Minibinder design against a Microbacteriaceae DUF222 domain-containing protein

Target, the DUF222 domain-containing protein (possibly one domain of it): MTDTTRFAAAVRGYRDEITAAMQISDDSLSATGLGERQRAAVAAARARLLSAVPPLPEGAQRRDDVLAGLGATTADAIARMQHEQGKVRALLDAGRPLGQIIASADDVRALAIADLVETLPQVLDSKSGAEIVAEVRGLVFDRLADLGVEAAAGVRDVEQKNAPAIAWHRAMTETAAGSDATVAAWQDVYRADPEGYEVVREGFDGQVDEWTRRLDLA

Starting binder, a 64-residue minibinder: DEEFEEFFRILKNWLARSLRKILEDARENGESDEELFERYEELMEEVDEALEVYIETRELLFGR

The predicted pose of the binder on its target:
């Protein structure tokens, strides 16, 4: 049994508390009074979930902040970056997949890719371009760590050694901020703590099948 | 493709929680069938967008 059993239980408890708050019924309350009671119950549930969130481990940093700190700051570094960006664009125009370019990049080219990605047509034309940028920058980060760039390798080492706590921190924080965490956050939990994920995964797959059948969805 | 199957498993479970919430909200708020289907359609648009992003990202990274 992992230390993460209580995180899964906290999420399930939170979901139960939200459901109960939405089911509050009291004929002695006005509509305003009922709403106030529901909002108080929701606020209490969120506070309890947040109190159970594991702290981020020592040494954890946002990957975006680390990449920003590695950016080119001198005229020579900027010129080298721009030169590499020109080469990367030519490789893309010749049909080479960006993942392949990243996988063989040195540190200068990898950082050049992290900078140029936001201006690629595939990103600019997508409603979800920010998610594409994030995934590409994730691959760049991994490449920098593979190359032994200390800032990237150090952060990835902390992430790998503390994957369950980091994954649950994200999923629980996102859940508390809304009604559920993102698919990406739950994917992180699944990969880092599959047993805990099974505790919180939707246990009514039959409802999905029922909706699909009723709406004639394949 | 094991990566797509994992992504789809997680998306399917996220969808299941979202669908349950729509049904619960409809019961609690007395929402009409029309309001229920509007929420369902909005949710399906989110699913379509997630799948589109996945495909677009894979094409950019791994080519066609």
């Amino acid at each position: 049994m992992t230390d993460t059993t209580r995180f899964a239980a906290a999420v399930r408890g939170y979901r139960d508390e939200i459901t109960a708050a939405m089911q509050i019924s009291d004929d002695s309350l006005s509509a305003t009074g009922l709403g106030e009671r529901q909002r108080a119950a929701v606020a209490a549930a969120r506070a309890r979930l947040l109190s159970a969130v594991p702290p981020l481990p020592e040494g954890a940093q946002r990957r975006d902040d680390v990449l920003a700190g590695l950016g080119a700051t001198t005229a020579d570094a900027i010129a080298r970056m721009q030169h590499e960006q020109g080469k990367v664009r030519a490789l893309l125009d010749a049909g080479r997949p960006l993942g392949q370019i990243i996988a063989s990049a040195d540190d200068v080219r990898a950082l050049a890719i992290a900078d140029l990605v936001e201006t690629l047509p595939q990103v600019l034309d997508s409603k979800s371009g920010a998610e594409i940028v994030a995934e590409v920058r994730g691959l760049v980060f991994d490449r920098l760590a593979d190359l032994g760039v200390e800032a990237a390798a150090g952060v990835r080492d902390v992430e790998q050694k503390n994957a369950p706590a980091i994954a649950w921190h994200r999923a629980m924080t996102e859940t508390a901020a809304g009604s559920d965490a993102t698919v990406a956050a739950w994917q992180d939990v699944y990969r880092a703590d599959p047993e805990g994920y099974e505790v919180v995964r939707e246990g009514f797959d039959g409802q999905v099948d029922e909706w699909t059948r009723r709406l004639d969805l394949a | 493709d094991e990566e797509f199957e994992e992504f789809f498993r997680i998306l399917k479970n996220w969808l299941a929680r979202s669908l349950r919430k729509i049904l619960e909200d409809a019961r609690e708020n007395g929402e009409s069938d029309e309001e229920l289907f509007e929420r369902y359609e909005e949710l399906m648009e989110e699913v379509d967008e997630a799948l589109e992003v996945y495909i677009e990202t894979r094409e950019l990274l791994f080519g066609r």

The site was largely helical, with several loops. The binder's first helix lay against target V183, W186, Q187, Y190, R191, E202 and W211. Its second helix also touched target W211, then ran past target S128 and E135 to end beside L98, G99 and L139. All structures and outcomes here were computed from models of the interface, and none was measured.

Trial 1 changed binder E to K at position 6 and was disfavored by the calculation. In the first helix, E6 had formed a salt bridge with target R191 and a hydrogen bond to Q187, and had rested against Y190. The variant could not be placed reliably on the target. Lysine probably turned the attraction to R191 into repulsion.

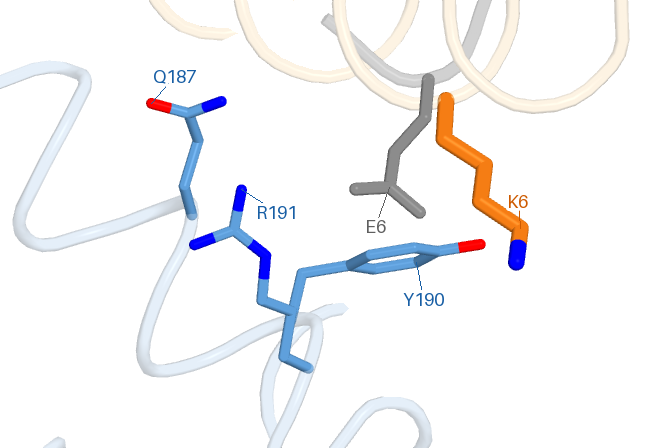
E to K at binder position 6 near target Q187, Y190 and R191, with the old side chain in gray, the new one in orange and target residues in blue. Dashes in these pictures mark polar contacts in a single prediction; the description keeps to bonds found in a majority of the models.

Trial 2 combined R to Q at position 20 with V to L at position 53, and the calculation showed no real preference. Binder R20 had only grazed target E202 and Q207, whereas glutamine hydrogen-bonded to Q207. In the second helix, leucine extended valine's contact with target S128 to E131 and I132. Binder R17 also gained a salt bridge with target E202. The added contacts brought no net benefit, and the starting design remained the running best.

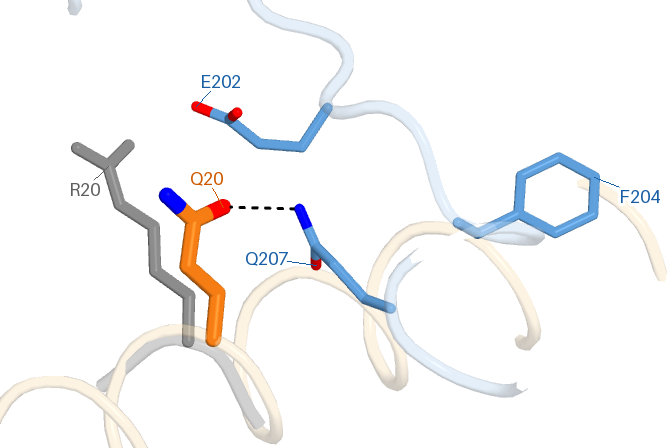
R to Q at binder position 20, with target E202, F204 and Q207.

In trial 3, the calculation favored R to K at position 20. Lysine formed a salt bridge with target E202 and lay against Q207, two residues arginine had scarcely reached. Since both side chains are positive, the gain likely came from how the smaller lysine placed its charge. This design became the running best.

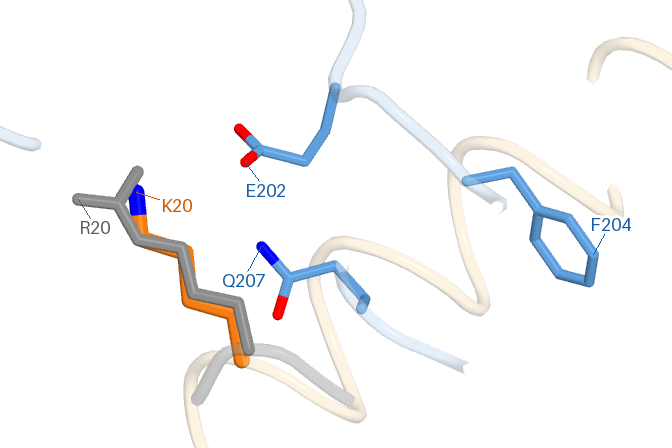
R to K at binder position 20, with target E202, F204 and Q207.

Trial 4, E to T at position 6, was strongly disfavored. Glutamate's links to target Q187, Y190 and R191 gave way to a model with no dependable binding position. Threonine is short and neutral, so repulsion could not explain this result. Both substitutions at this position suggested that the acidic group's own interactions mattered.

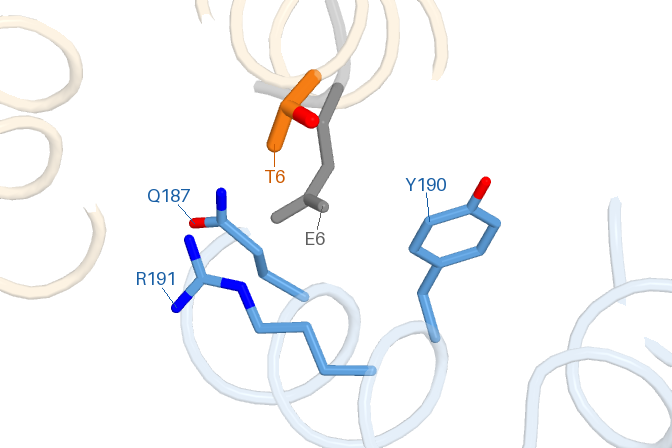
E to T at binder position 6, laid onto the earlier design's pose, with target Q187, Y190 and R191.

The calculation also strongly disfavored trial 5, A to G at position 16. The binder's alanine had nestled against target E202, F204 and Q207, and with glycine the placement of the binder became uncertain. Glycine removes the methyl group and tends to loosen a helix, and either effect may have contributed.

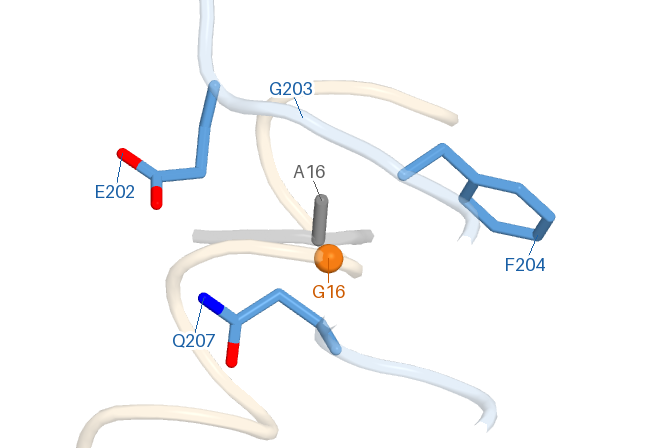
A to G at binder position 16, laid onto the earlier design's pose, with target E202, G203, F204 and Q207.

V to E at position 53, in trial 6, was heavily disfavored. In the running best, valine sat against target S128 and E131, while the variant yielded no trustworthy arrangement. A negative charge next to target E131 was a plausible cause.

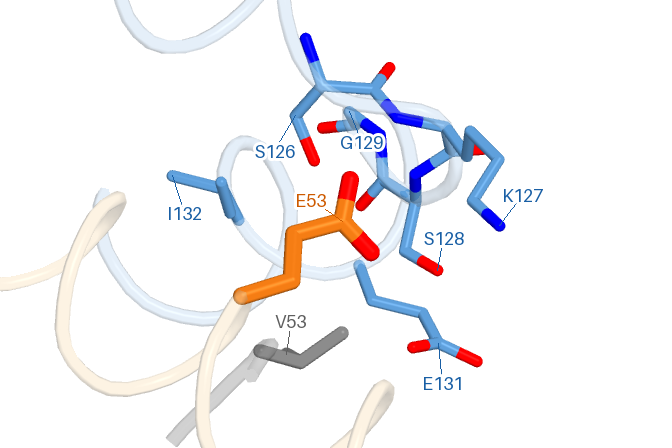
V to E at binder position 53, laid onto the earlier design's pose, with target S126, K127, S128, G129, E131 and I132.

Trial 7 changed K to H at position 21 and was disfavored by a wide margin. Lysine, in the first helix, had leaned on target loop residue S179. The histidine variant could not be positioned with confidence. A rigid ring may have fitted poorly against the loop, though one lost contact hardly explained so large a drop.

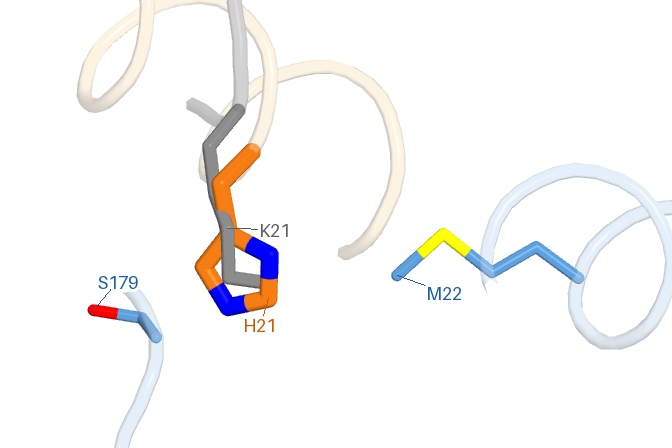
K to H at binder position 21, with target M22 and S179.

In trial 8, K to H at position 20 was disfavored. Histidine lost the salt bridge with target E202 and merely brushed F204 and Q207. Binder A16 also lost contact with target E202, although binder R17 picked up target F204. Shorter and mostly uncharged, histidine appeared unable to replace lysine's charge pair.

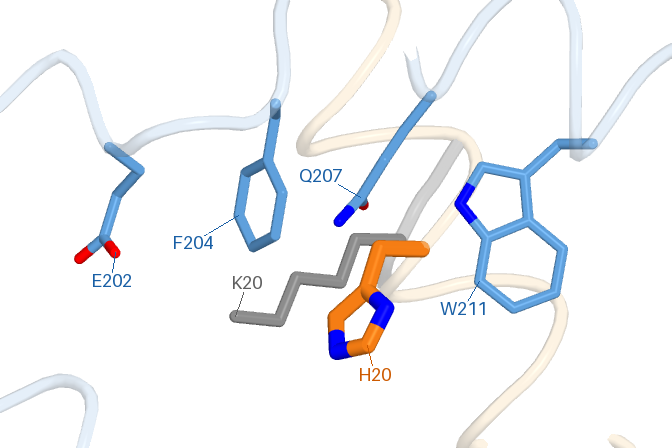
K to H at binder position 20, with target E202, F204, Q207 and W211.

Trial 9, Y to V at position 40, was neither favored nor disfavored, and was not kept. In the second helix, tyrosine had covered target W211 and L215, while valine reached only W211. Binder L36 lost target L215, and binder N13 lost its contacts with target E202, including a hydrogen bond to the backbone. The contacts did not explain why these losses cost so little.

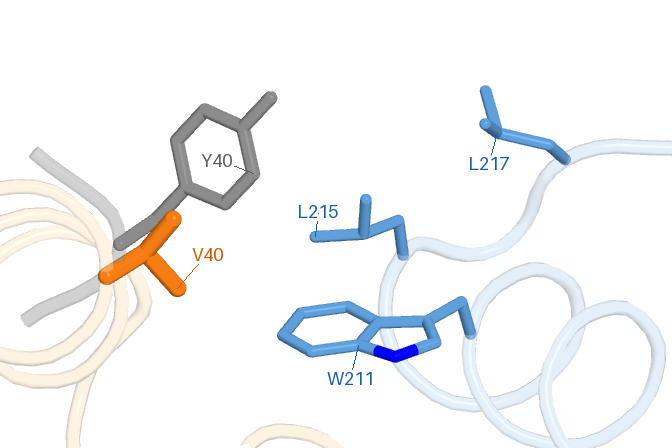
Y to V at binder position 40, with target W211, L215 and L217.

The calculation favored trial 10, K to N at position 21. Where lysine had simply touched target S179, asparagine hydrogen-bonded to that residue's backbone. Nearby, binder N13 traded its contacts with target E202 for a hydrogen bond to Y197, and binder R17 moved its salt bridge from target D180 to E202. Binder F37 also met target L215. A short amide seemed to suit the loop better than lysine or histidine, though these other shifts may have helped. The design became the running best.

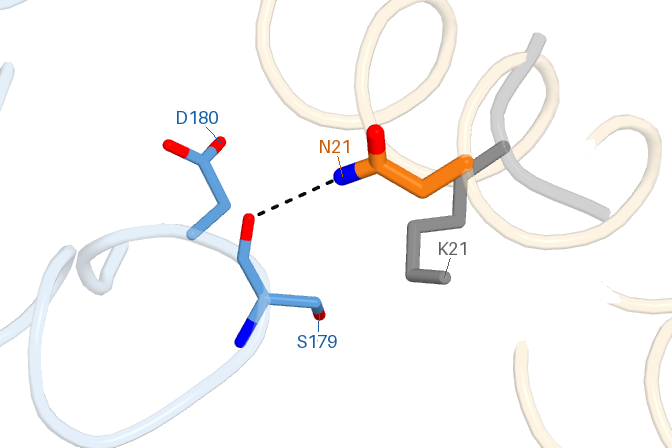
K to N at binder position 21, with target S179 and D180.

Trial 11 changed T to I at position 57 and was strongly disfavored. Isoleucine kept threonine's contact with target E135 and added I132. Elsewhere, binder E49 gained a salt bridge with target K127, while binder D33 and F37 lost touch with target A218 and L215, respectively. A larger nonpolar group may have been unwelcome beside charged E135, but the contacts alone did not account for the size of the penalty.

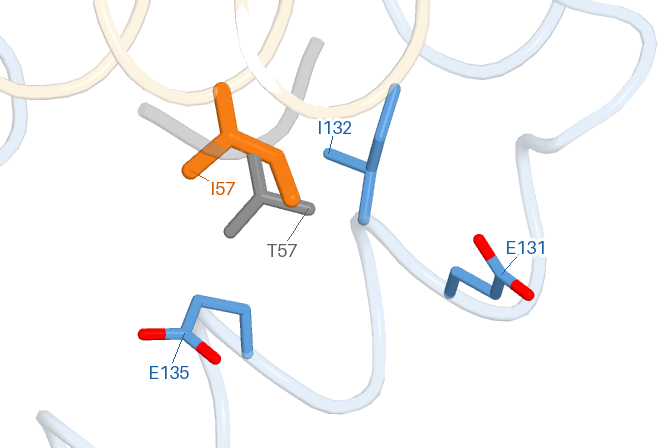
T to I at binder position 57, with target E131, I132 and E135.

Trial 12 paired R to Q at position 27 with V to T at position 53, and was favored by the calculation. Neither residue at position 27 made lasting contact with the target. Threonine, similar in shape to valine, stayed against target S128 and added a hydrogen bond to it. Binder N13 regained its bond to the backbone of target E202, and binder D33 lost target A218. The new hydroxyl offered a plausible explanation, but neither substitution was tested alone. Both were carried into the new running best.

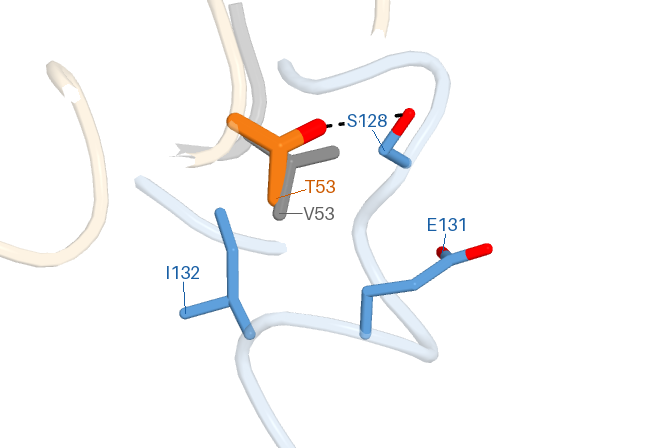
V to T at binder position 53, with target S128, E131 and I132.

W to L at position 14, in trial 13, was sharply disfavored. The binder's tryptophan had hydrogen-bonded to the backbone of target A181 and lain against T182 and V183. Leucine touched V183 and W186, but its side chain cannot donate a hydrogen bond. Along the same helix, binder N13, A16 and R17 lost interactions with target Y197, Q207 and D180, respectively, while binder E28 gained target Q23. The indole probably helped seat this whole stretch.

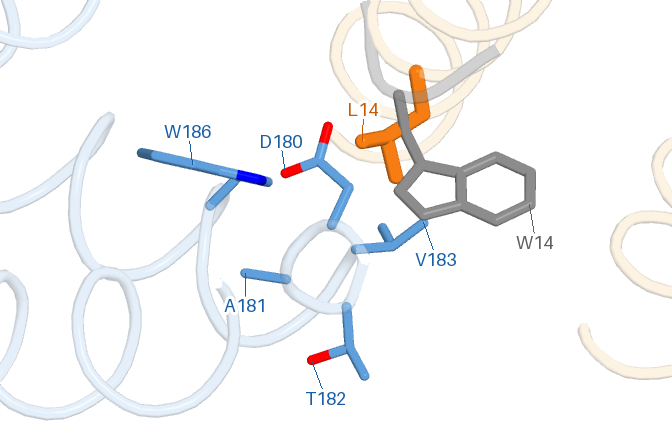
W to L at binder position 14, with target D180, A181, T182, V183 and W186.

Trial 14, E to D at position 49, made essentially no difference to the calculation and was not kept. In the running best, this second-helix glutamate only skimmed target K127 and S128, and aspartate skimmed K127 alone. Shortening so peripheral a side chain apparently gave up little.

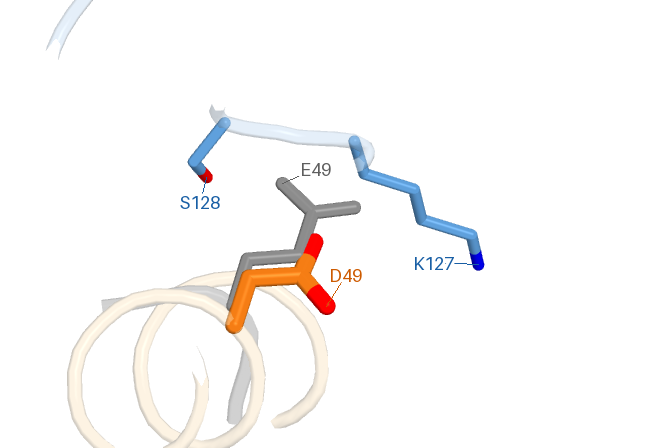
E to D at binder position 49, with target K127 and S128.

The calculation strongly disfavored trial 15, L to I at position 61. At the end of the second helix, isoleucine kept the backbone-to-backbone hydrogen bond with target G99 and the contact with L139, but lost L98. Binder A16 also lost target Q207. Isoleucine branches closer to the backbone than leucine, which likely made it a poorer fit between the two target leucines.

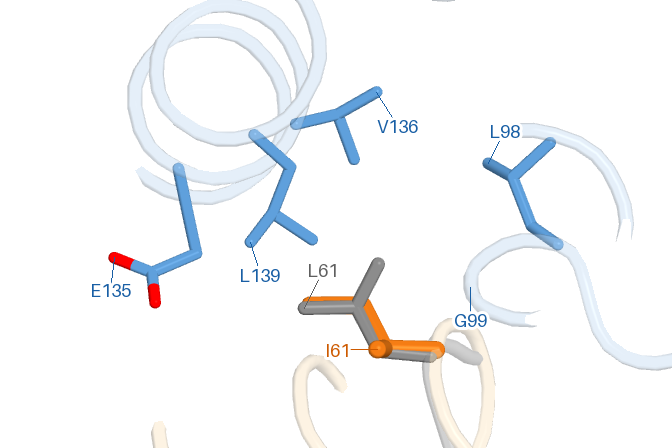
L to I at binder position 61, with target L98, G99, E135, V136 and L139.

The best design overall came from trial 12. It carried R to K at position 20, K to N at position 21, R to Q at position 27 and V to T at position 53. The calculation strongly favored it over the start, and its interface was predicted with confidence.

Final binder: DEEFEEFFRILKNWLARSLKNILEDAQENGESDEELFERYEELMEEVDEALETYIETRELLFGR

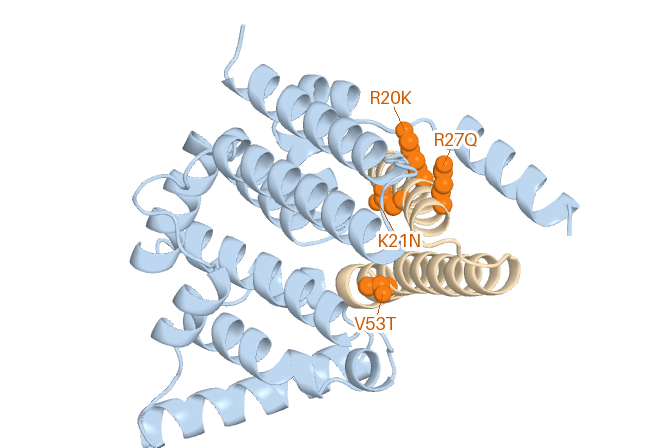
The whole final complex, with the target in pale blue, the binder in pale orange and side chains that differ from the start as orange spheres.

On the binder's first helix, the predictions favored glutamate at 6 for target R191 and Q187, tryptophan at 14 for the A181 backbone, and alanine at 16 against E202, F204 and Q207. They also favored lysine at 20 for target E202 and asparagine at 21 for the S179 backbone. On the second helix, they favored threonine at 57 beside target E135 and leucine at 61 between L98 and L139. Threonine at 53, bonded to target S128, was favored only as tested with glutamine at 27. Binder I10, L19 and L23 supplied nonpolar contacts around target W186 and W211 but were never varied, while positions 40 and 49 each tolerated a smaller side chain.

The predictions argued against lysine or threonine at binder position 6, leucine at 14, glycine at 16, histidine at 20 or 21, glutamate at 53, and isoleucine at 57 or 61. Overall, they favored well-placed polar groups along the target's loops and closely matched shapes at its nonpolar patches, and extra contacts alone did not reliably help.